# Antibody swaps against an ArsR family regulator

A tryptophan in a helix near the end of the chain was the landmark of this site, with acidic and aliphatic side chains nearby. The target was an ArsR family transcriptional regulator from Bacillota, and the binder an antibody Fv. All structures and binding changes here were computed, not measured.

Target: MWRNIGGVSVKKTLAITKALADENRLRIIMMVKDREACVCQIVEVIGNAPSTVSKHLSILKAAGLLDSYKQGRWIYYHRPARPSTAVEMALNFVFDSLKDSEVIAQDRLVGKVVCEQDPEELTKWQRER

Starting binder: VH: QVQLQHSGGGLEQPGGSLRISCAASGFTISKSLVSWVRQAPGKGLQWVSTITRRGGTQHYADSVRGRFTVSRDTSKNMVYLQMNSLRVEDTALYYCVKVYVYFLFWGQGTLVTVSS VL: DIQMTQSPATLSVSPGETVTLSCRASQSIFNLLAWYRHKAGQAPMILVSGASNRASGAPARFSGSGYGTEFTLTITSLQSEDFAVYYCLQTDASSLTFGQGTKVEVK

A model of the two together, with the target as the first chain:
Amino acid sequence: MWRNIGGVSVKKTLAITKALADENRLRIIMMVKDREACVCQIVEVIGNAPSTVSKHLSILKAAGLLDSYKQGRWIYYHRPARPSTAVEMALNFVFDSLKDSEVIAQDRLVGKVVCEQDPEELTKWQRER
Amino acid sequence: QVQLQHSGGGLEQPGGSLRISCAASGFTISKSLVSWVRQAPGKGLQWVSTITRRGGTQHYADSVRGRFTVSRDTSKNMVYLQMNSLRVEDTALYYCVKVYVYFLFWGQGTLVTVSS
Amino acid sequence: DIQMTQSPATLSVSPGETVTLSCRASQSIFNLLAWYRHKAGQAPMILVSGASNRASGAPARFSGSGYGTEFTLTITSLQSEDFAVYYCLQTDASSLTFGQGTKVEVK
């Protein structure tokens, strides 16, 4: 049993589609497709305020479209390791639909550098500019 | 204050080996993206190698791949470049560089000379 | 592998002139481009980040533009400290890619 068997409902499906109905949330999904990121790193790539990014992450996590873990004081977000069937299908739709997007290609290139920055140093930089 | 202090340069013969080192202060090596850059006499800046923060993944310019190895020692806050099978064209001033988005923080450089 | 090609290789100009330096990437790097000034015996100094954002501490006479594959650095009213070598630089987590440099020298 490698999939969530008990989770399919109209309400859960609606939560997934509502979570996908935002440009920045789609960009976040693509940003964490192949790597993990904390809020400050997502802020640096996407450009929204930290509180806005945190809301996006909360919506995505509640829909099962990403997951997180804590390392020290930092929370890292990443694609789910064991998505439900509905989530897996939704993520594959997003990945396939956006694979050739120029915006996504730029985000992922910027994200390579940004995600190698120490979150503590990056947060200081962001406050000072 | 970010500082990078070099050591280990010198003279070697072609085919020889040398290890150069970079000691970091004001930041933690294992939390940083660090690169080696060199400048041969009369030439521009050339990227040599990178060790990444996450996973410590090693990247190399084609001209040094298979001959040079980048590594780090987190207990000593040091980065190393092990240079094997040295060639005359490896003669250069070698810098370690902390990479902070667009900003580069440079060490003072150490001279490596390869001649018979 | 991305290659950065700068032009001209050398530029001979007088103080007070306005100059434009060019940098071309072999494939799109979007706005992920920085400009550096390198004076002999000193560490390179950042002038522009993100193709167009003047770095804190860089003089106001420096401005950058470009996106994709074509980038420029403009220096208005050249000062004595501006006679140096200029590099465009692209970075990612795996490498630092420098152009060959443009030497700006006094006529």
């Amino acid at each position: 049993m490698w999939r969530n068997i008990g989770g399919v409902s109209v309400k859960k499906t609606l939560a997934i589609t509502k979570a996908l109905a935002d440009e920045n949330r789609l960009r976040i999904i693509m940003m964490v497709k192949d790597r993990e990121a904390c809020v400050c790193q997502i802020v640096e790539v996407i450009g929204n305020a930290p509180s806005t990014v945190s809301k996006h992450l909360s919506i995505l996590k509640a829909a099962g479209l990403l997951d997180s873990y804590k390392q020290g004081r930092w929370i890292y977000y990443h694609r789910p390791a064991r998505p439900s069937t509905a989530v897996e299908m939704a993520l594959n739709f997003v990945f396939d639909s956006l694979k050739d997007s120029e915006v996504i290609a730029q985000d992922r290139l910027v994200g390579k550098v940004v995600c190698e920055q120490d979150p503590e140093e990056l947060t200081k930089w962001q406050r000072e500019r | 204050q970010v500082q990078l202090q070099h050591s280990g340069g010198g003279l070697e013969q072609p085919g020889g080996s040398l290890r150069i080192s970079c000691a970091a202060s004001g930041f933690t090596i294992s939390k940083s993206l660090v690169s080696w850059v060199r400048q041969a006499p009369g030439k521009g800046l050339q990227w040599v190698s990178t060790i990444t923060r996450r996973g410590g993944t090693q990247h190399y310019a084609d001209s040094v791949r298979g001959r040079f190895t980048v590594s780090r020692d987190t207990s000593k806050n040091m980065v190393y470049l092990q240079m094997n099978s040295l060639r005359v064209e490896d003669t250069a001033l070698y810098y370690c560089v902390k990479v902070y988005v667009y900003f580069l923080f440079w060490g003072q450089g150490t001279l490596v000379t390869v001649s018979s | 592998d991305i290659q950065m090609t700068q032009s001209p290789a050398t530029l001979s100009v007088s103080p007070g002139e306005t100059v434009t330096l060019s940098c071309r990437a072999s494939q799109s790097i979007f706005n992920l481009l920085a400009w550096y000034r390198h004076k002999a015996g000193q560490a390179p100094m950042i002038l522009v980040s993100g193709a167009s954002n003047r770095a804190s501490g860089a003089p106001a006479r420096f401005s950058g533009s470009g996106y994709g594959t074509e980038f420029t650095l403009t220096i208005t009213s050249l000062q004595s400290e501006d006679f140096a070598v200029y590099y465009c630089l692209q970075t990612d987590a795996s490498s630092l890619t420098f152009g060959q440099g443009t030497k700006v020298e006094v006529k």

HC and LC mark the binder's heavy and light chains, each numbered sequentially; residues without either label belong to the target. Each step made swaps in the incumbent, the best design so far.

## HC L33K + HC R53V

Versus the starting design, HC L33K + HC R53V was predicted to bind far worse. No reliable complex emerged. HC Leu33 had rested against Glu116, while HC Arg53 had lain along Glu116, Gln117 and Asp118, an acidic stretch that should suit arginine.

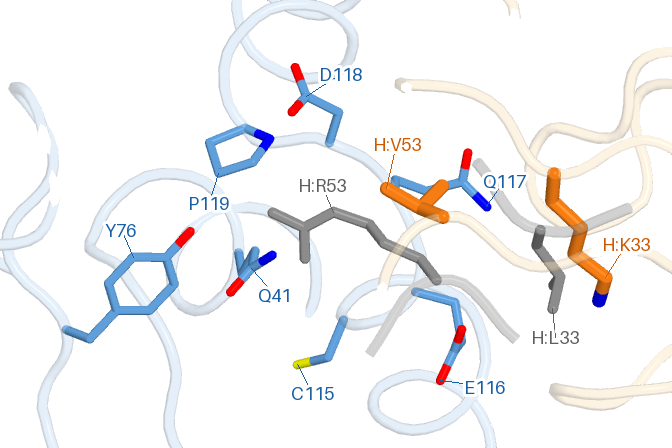
HC R53V + HC L33K near Glu116, Gln117 and Asp118, with old side chains gray, new ones orange and target residues blue. Dashes in these pictures mark polar contacts in a single prediction; the text follows the consensus of the predictions, so the two can differ.

## HC K31F + LC L32I

All told, the HC K31F + LC L32I variant bound more weakly in the model. HC Phe31 still met Asp118, but without lysine's complementary charge. LC Ile32 touched Val110 where leucine had touched Leu109. Either change could have been responsible.

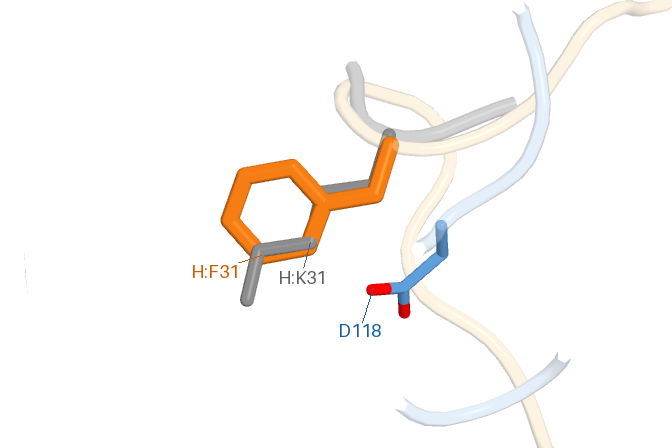
HC K31F beside Asp118.

## HC Y100G + HC V101L

HC Y100G + HC V101L seemed to help predicted binding, and became the incumbent. Glycine gave up tyrosine's contact with Trp125 and its hydrogen bond to the Glu121 backbone. However, HC Leu101 reached Glu44, Val114 and Gln117, where valine had only grazed the target. HC Tyr102 also gained a hydrogen bond to Glu44 and contact with Trp125, suggesting that the loop had resettled.

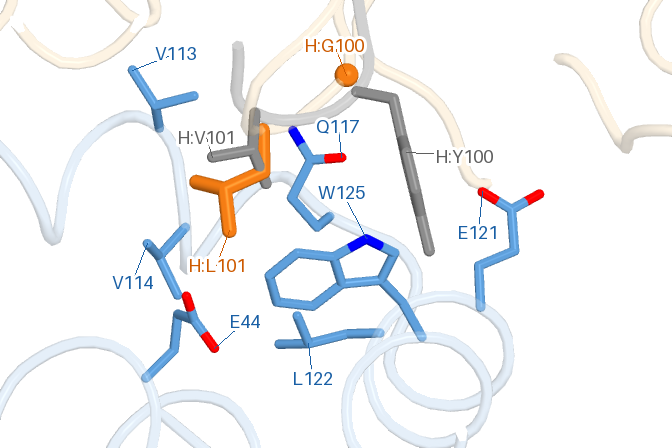
HC V101L + HC Y100G among Glu44, Val114, Gln117 and Trp125.

## HC K98I + LC T91E

Against the target, HC K98I + LC T91E was predicted to perform far worse than the incumbent. The model found no convincing arrangement. The swaps removed HC Lys98's salt bridge to Glu121 and put a charge where LC Thr91 had brushed nonpolar Val113, both plausible costs.

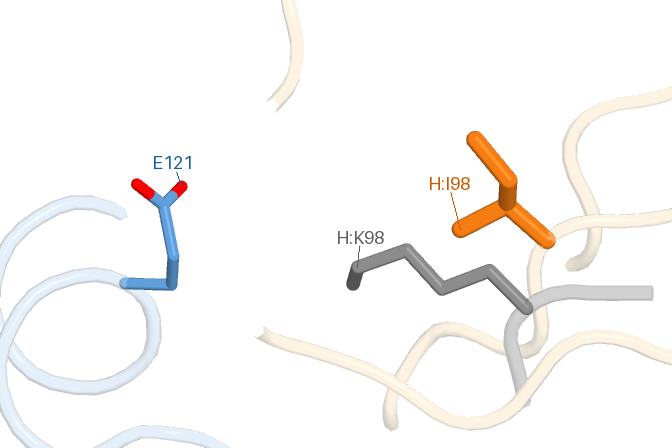
HC K98I near Glu121.

## HC R54V + LC T91V

With HC R54V + LC T91V, predicted binding went up, and both were carried forward. HC Val54 lost arginine's salt bridge to Glu36 and hydrogen bond to Tyr69, but kept its backbone hydrogen bond to Glu116. HC Arg53 gained a hydrogen bond to the Cys115 backbone. LC Val91, with a methyl replacing threonine's hydroxyl, settled against Val113, probably a better nonpolar match.

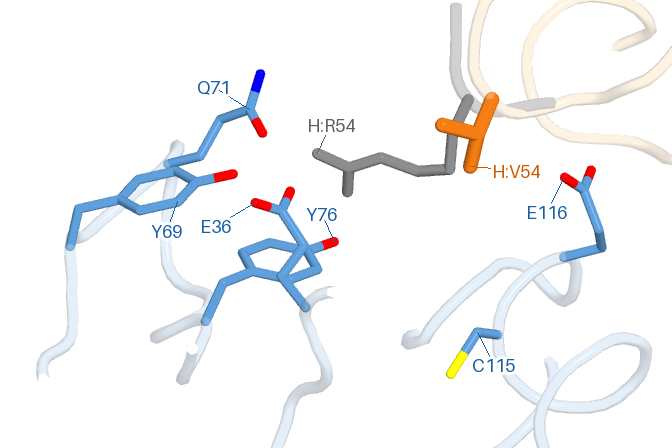
HC R54V with Glu36, Tyr69, Cys115 and Glu116.

## HC R53L + HC V99R

Versus the incumbent, HC R53L + HC V99R was predicted to bind far worse. Its placement was uncertain. Leucine could not supply HC Arg53's side-chain hydrogen bonds to Tyr76 and the Cys115 backbone. A bulky arginine might also have disturbed the backbone hydrogen bond from HC Val99 to Gln117.

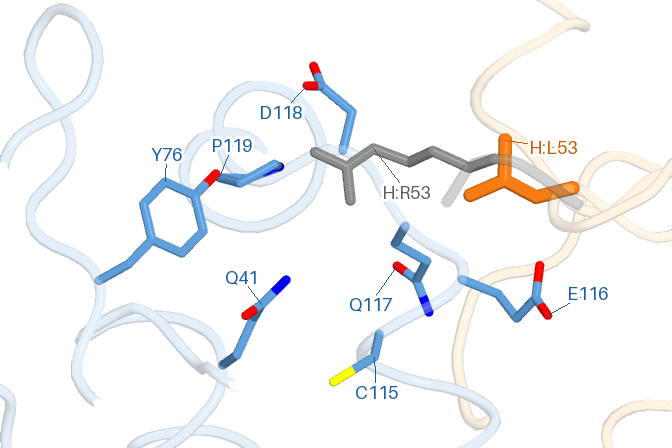
HC R53L near Tyr76, Cys115 and Glu116.

## HC K98H + HC L101M

All told, HC K98H + HC L101M bound far more weakly in the model. Histidine, usually uncharged, reduced the Glu121 salt bridge to a hydrogen bond. HC Met101 kept Val114 but lost Glu44 and Val113, and HC Val99 let go of Gln117. A new hydrogen bond from HC Tyr102 to Arg129 apparently did not compensate.

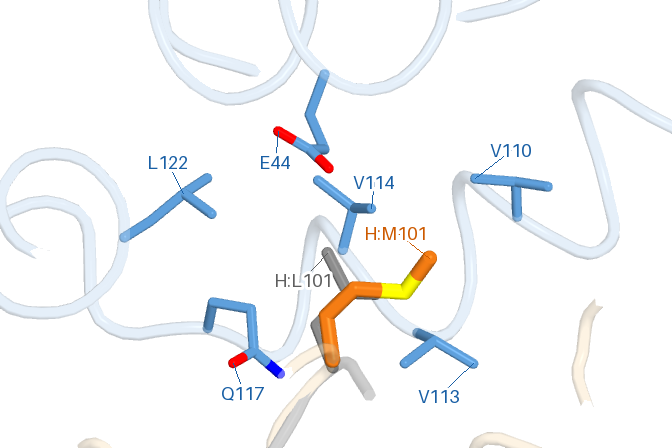
HC L101M among Glu44, Val113, Val114 and Gln117.

## HC T52V + LC I29R

HC T52V + LC I29R seemed to hurt predicted binding. HC Val52 met Glu116 as threonine had, and LC Arg29 leaned on Leu109, which isoleucine had only skimmed. These contacts did not explain the decline.

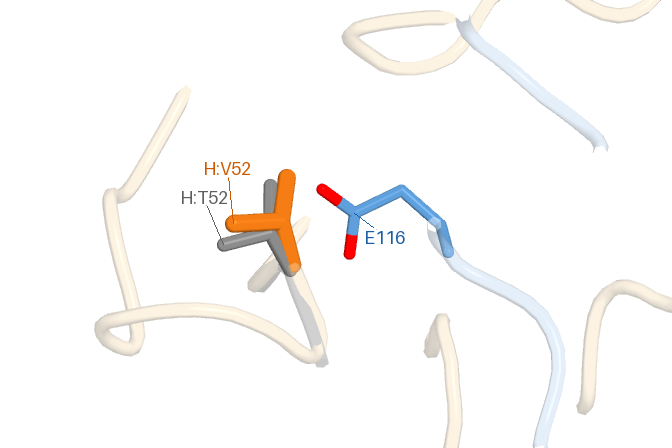
HC T52V beside Glu116.

## HC R53K + HC K98N

Against the target, HC R53K + HC K98N was predicted to perform far worse than the incumbent. No dependable complex was found. Lysine kept arginine's charge but lacked its broad hydrogen-bonding group, while neutral asparagine could not form the Glu121 salt bridge.

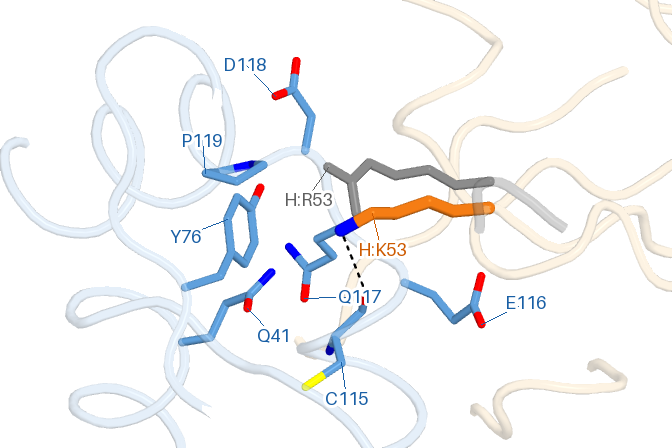
HC R53K near Tyr76, Cys115, Glu116 and Gln117.

## HC G100F

With HC G100F, predicted binding went up, giving a new incumbent. Where glycine had offered little, the ring nestled among Gln117, Glu121, Leu122 and Trp125, probably filling open space. HC Leu101 traded Glu44 for Trp125, and HC Arg53 exchanged its Tyr76 hydrogen bond for bonds to the Glu116 and Gln117 backbone. HC Val99 lost its bond to Gln117. Because this swap came alone, the net gain belonged to it.

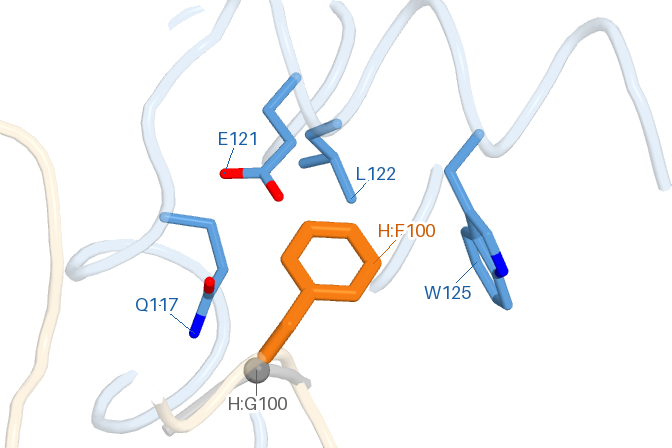
HC G100F among Gln117, Glu121, Leu122 and Trp125.

## HC F103I + LC N31Y

Versus the incumbent, HC F103I + LC N31Y was predicted to bind about equally well, and was not kept. HC Ile103 only brushed Trp125, against which phenylalanine had rested. LC Tyr31 lay against Gln106 in place of asparagine's hydrogen bond. Either both changes mattered little or they offset each other.

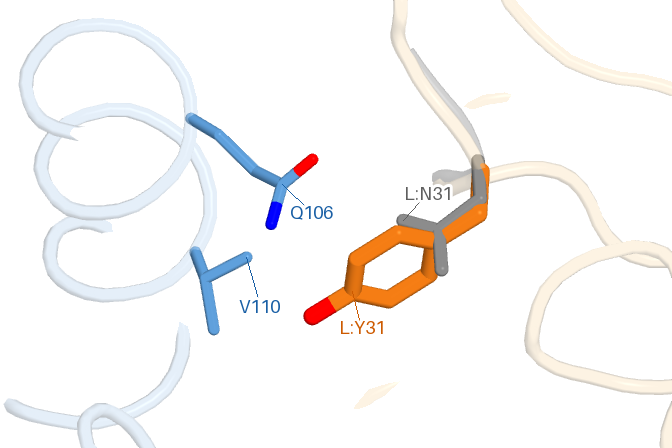
LC N31Y near Gln106 and Val110.

## HC V54R + LC F30N

All told, HC V54R + LC F30N bound more weakly in the model. Restoring arginine recovered the Glu36 salt bridge, but this position and HC Thr52 lost Glu116. HC Arg53 also lost its Cys115 bond, and HC Leu101 left Val114. LC Asn30 kept Gln106 and Leu109 but missed Glu102 and Ala105, which the larger ring had covered.

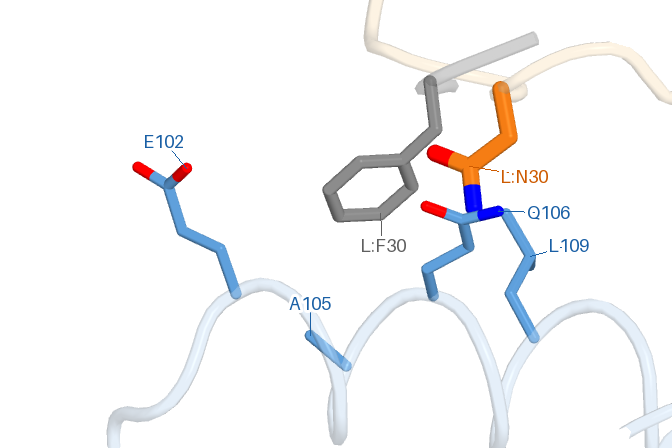
LC F30N beside Glu102, Ala105, Gln106 and Leu109.

## HC L101M + LC L32Y

HC L101M + LC L32Y seemed not to matter for predicted binding, so the incumbent stayed. Methionine preserved leucine's contacts and added Glu44, while LC Tyr32 added Val113 to Leu109 and Val110. Methionine's acceptability here suggested that HC K98H had driven the earlier loss, although the surrounding loop had since changed.

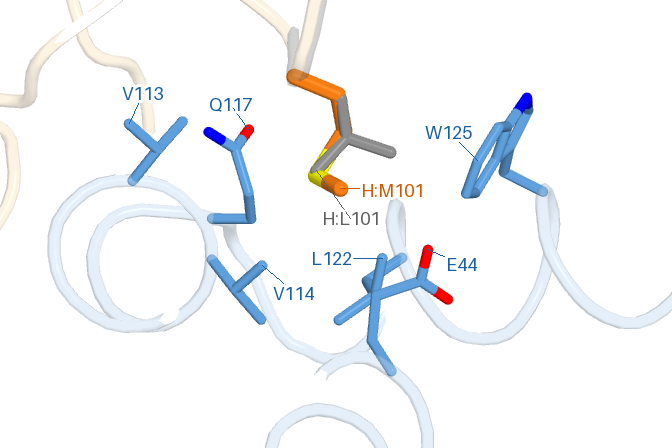
HC L101M among Glu44, Val114, Gln117 and Trp125.

## HC V54Q + LC F30K

Against the target, HC V54Q + LC F30K was predicted to perform worse than the incumbent. HC Gln54 kept the backbone bond to Glu116 but lost the close fit, and HC Arg53's side chain lost its bonds to the target backbone. LC Lys30 retained only Gln106, perhaps because a slim, charged chain covered the helix poorly.

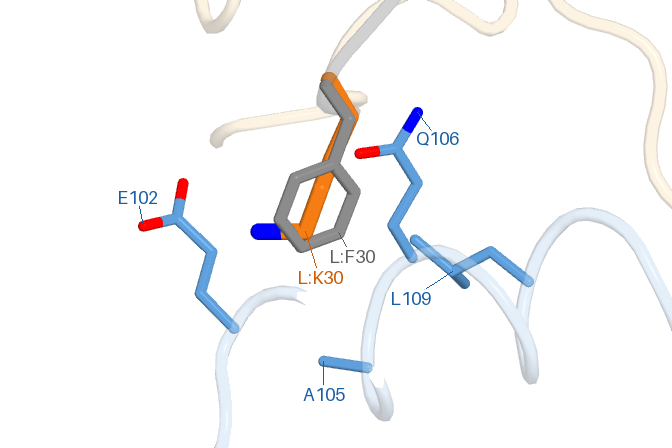
LC F30K beside Glu102, Ala105, Gln106 and Leu109.

## HC K31Y + HC L101S

With HC K31Y + HC L101S, predicted binding went down sharply. HC Tyr31 met Asp118 without a positive charge. Small, polar HC Ser101 lost Val114 and Trp125, probably leaving nonpolar surface uncovered. HC Arg53 also lost hydrogen bonds to the Glu116 and Gln117 backbone.

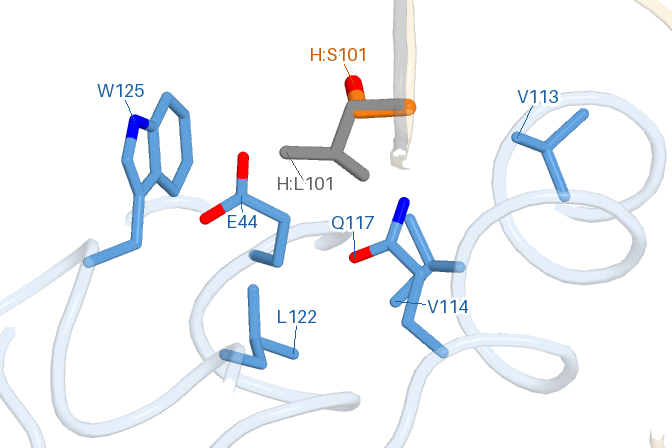
HC L101S near Val114, Gln117 and Trp125.

## LC L33V

Versus the incumbent, LC L33V was predicted to bind about equally well, and was not adopted. Neither side chain made lasting contact with the target, which probably explained the indifference.

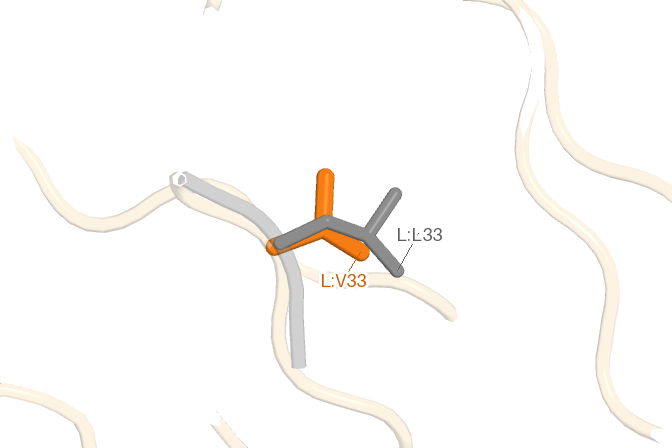
LC L33V, with no target residue close enough to be drawn.

## HC F100I + LC L32F

All told, HC F100I + LC L32F bound far more weakly in the model. HC Ile100 kept Trp125 but lost Gln117, Glu121 and Leu122, while HC Leu101 regained Glu44. LC Phe32 added Val113, as the tolerated tyrosine had. Suspicion therefore fell on isoleucine, whose branched shape may have fitted poorly where a flat ring had lain.

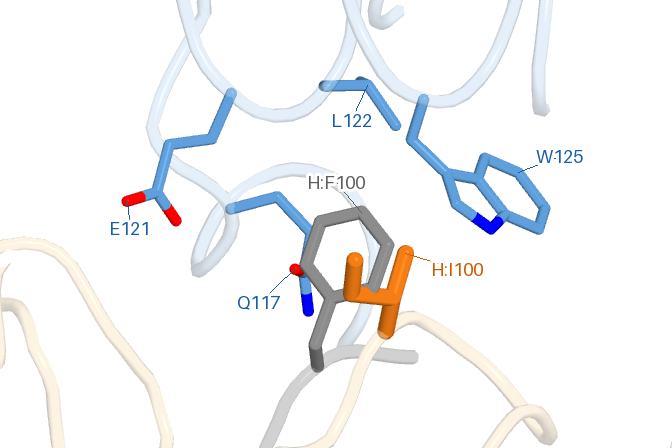
HC F100I among Gln117, Glu121, Leu122 and Trp125.

## What the target favored

The best design was the one reached with HC G100F. It carried HC R54V + HC Y100F + HC V101L + LC T91V and was predicted to bind far better than the start, with a confidently modelled interface.

Final binder: VH: QVQLQHSGGGLEQPGGSLRISCAASGFTISKSLVSWVRQAPGKGLQWVSTITRVGGTQHYADSVRGRFTVSRDTSKNMVYLQMNSLRVEDTALYYCVKVFLYFLFWGQGTLVTVSS VL: DIQMTQSPATLSVSPGETVTLSCRASQSIFNLLAWYRHKAGQAPMILVSGASNRASGAPARFSGSGYGTEFTLTITSLQSEDFAVYYCLQVDASSLTFGQGTKVEVK

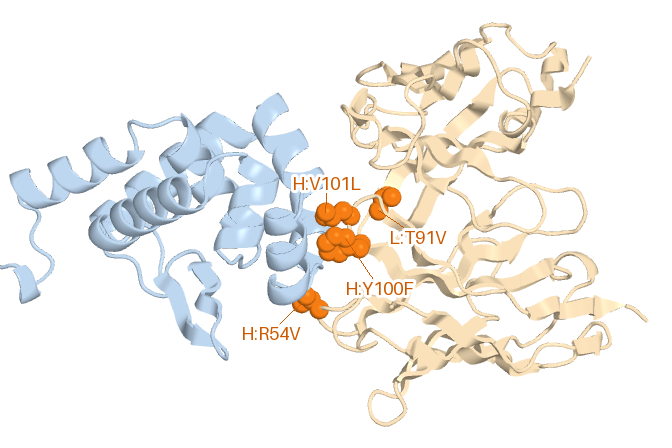
The final complex, with the target pale blue, the binder pale orange and side chains differing from the start as orange spheres.

The predictions favored a nonpolar center around Trp125, with HC Phe100 beside a long hydrophobic residue, leucine or methionine, at HC 101. The preference for phenylalanine over glycine was the clearest lesson, since most other swaps came in pairs.

Around that center, they favored HC Lys98 paired with Glu121, HC Arg53 bonding to the backbone from Cys115 to Gln117, and probably HC Lys31 near Asp118. Valines at HC 54 and LC 91 suited Glu116 and Val113, respectively. LC Phe30 covered the helix from Glu102 to Leu109, while LC 32 accepted leucine or tyrosine.

The changes to avoid were replacing HC Arg53 or HC Lys98, which always accompanied large predicted losses, and probably putting isoleucine at HC 100 or polar side chains at HC 101 or LC 30.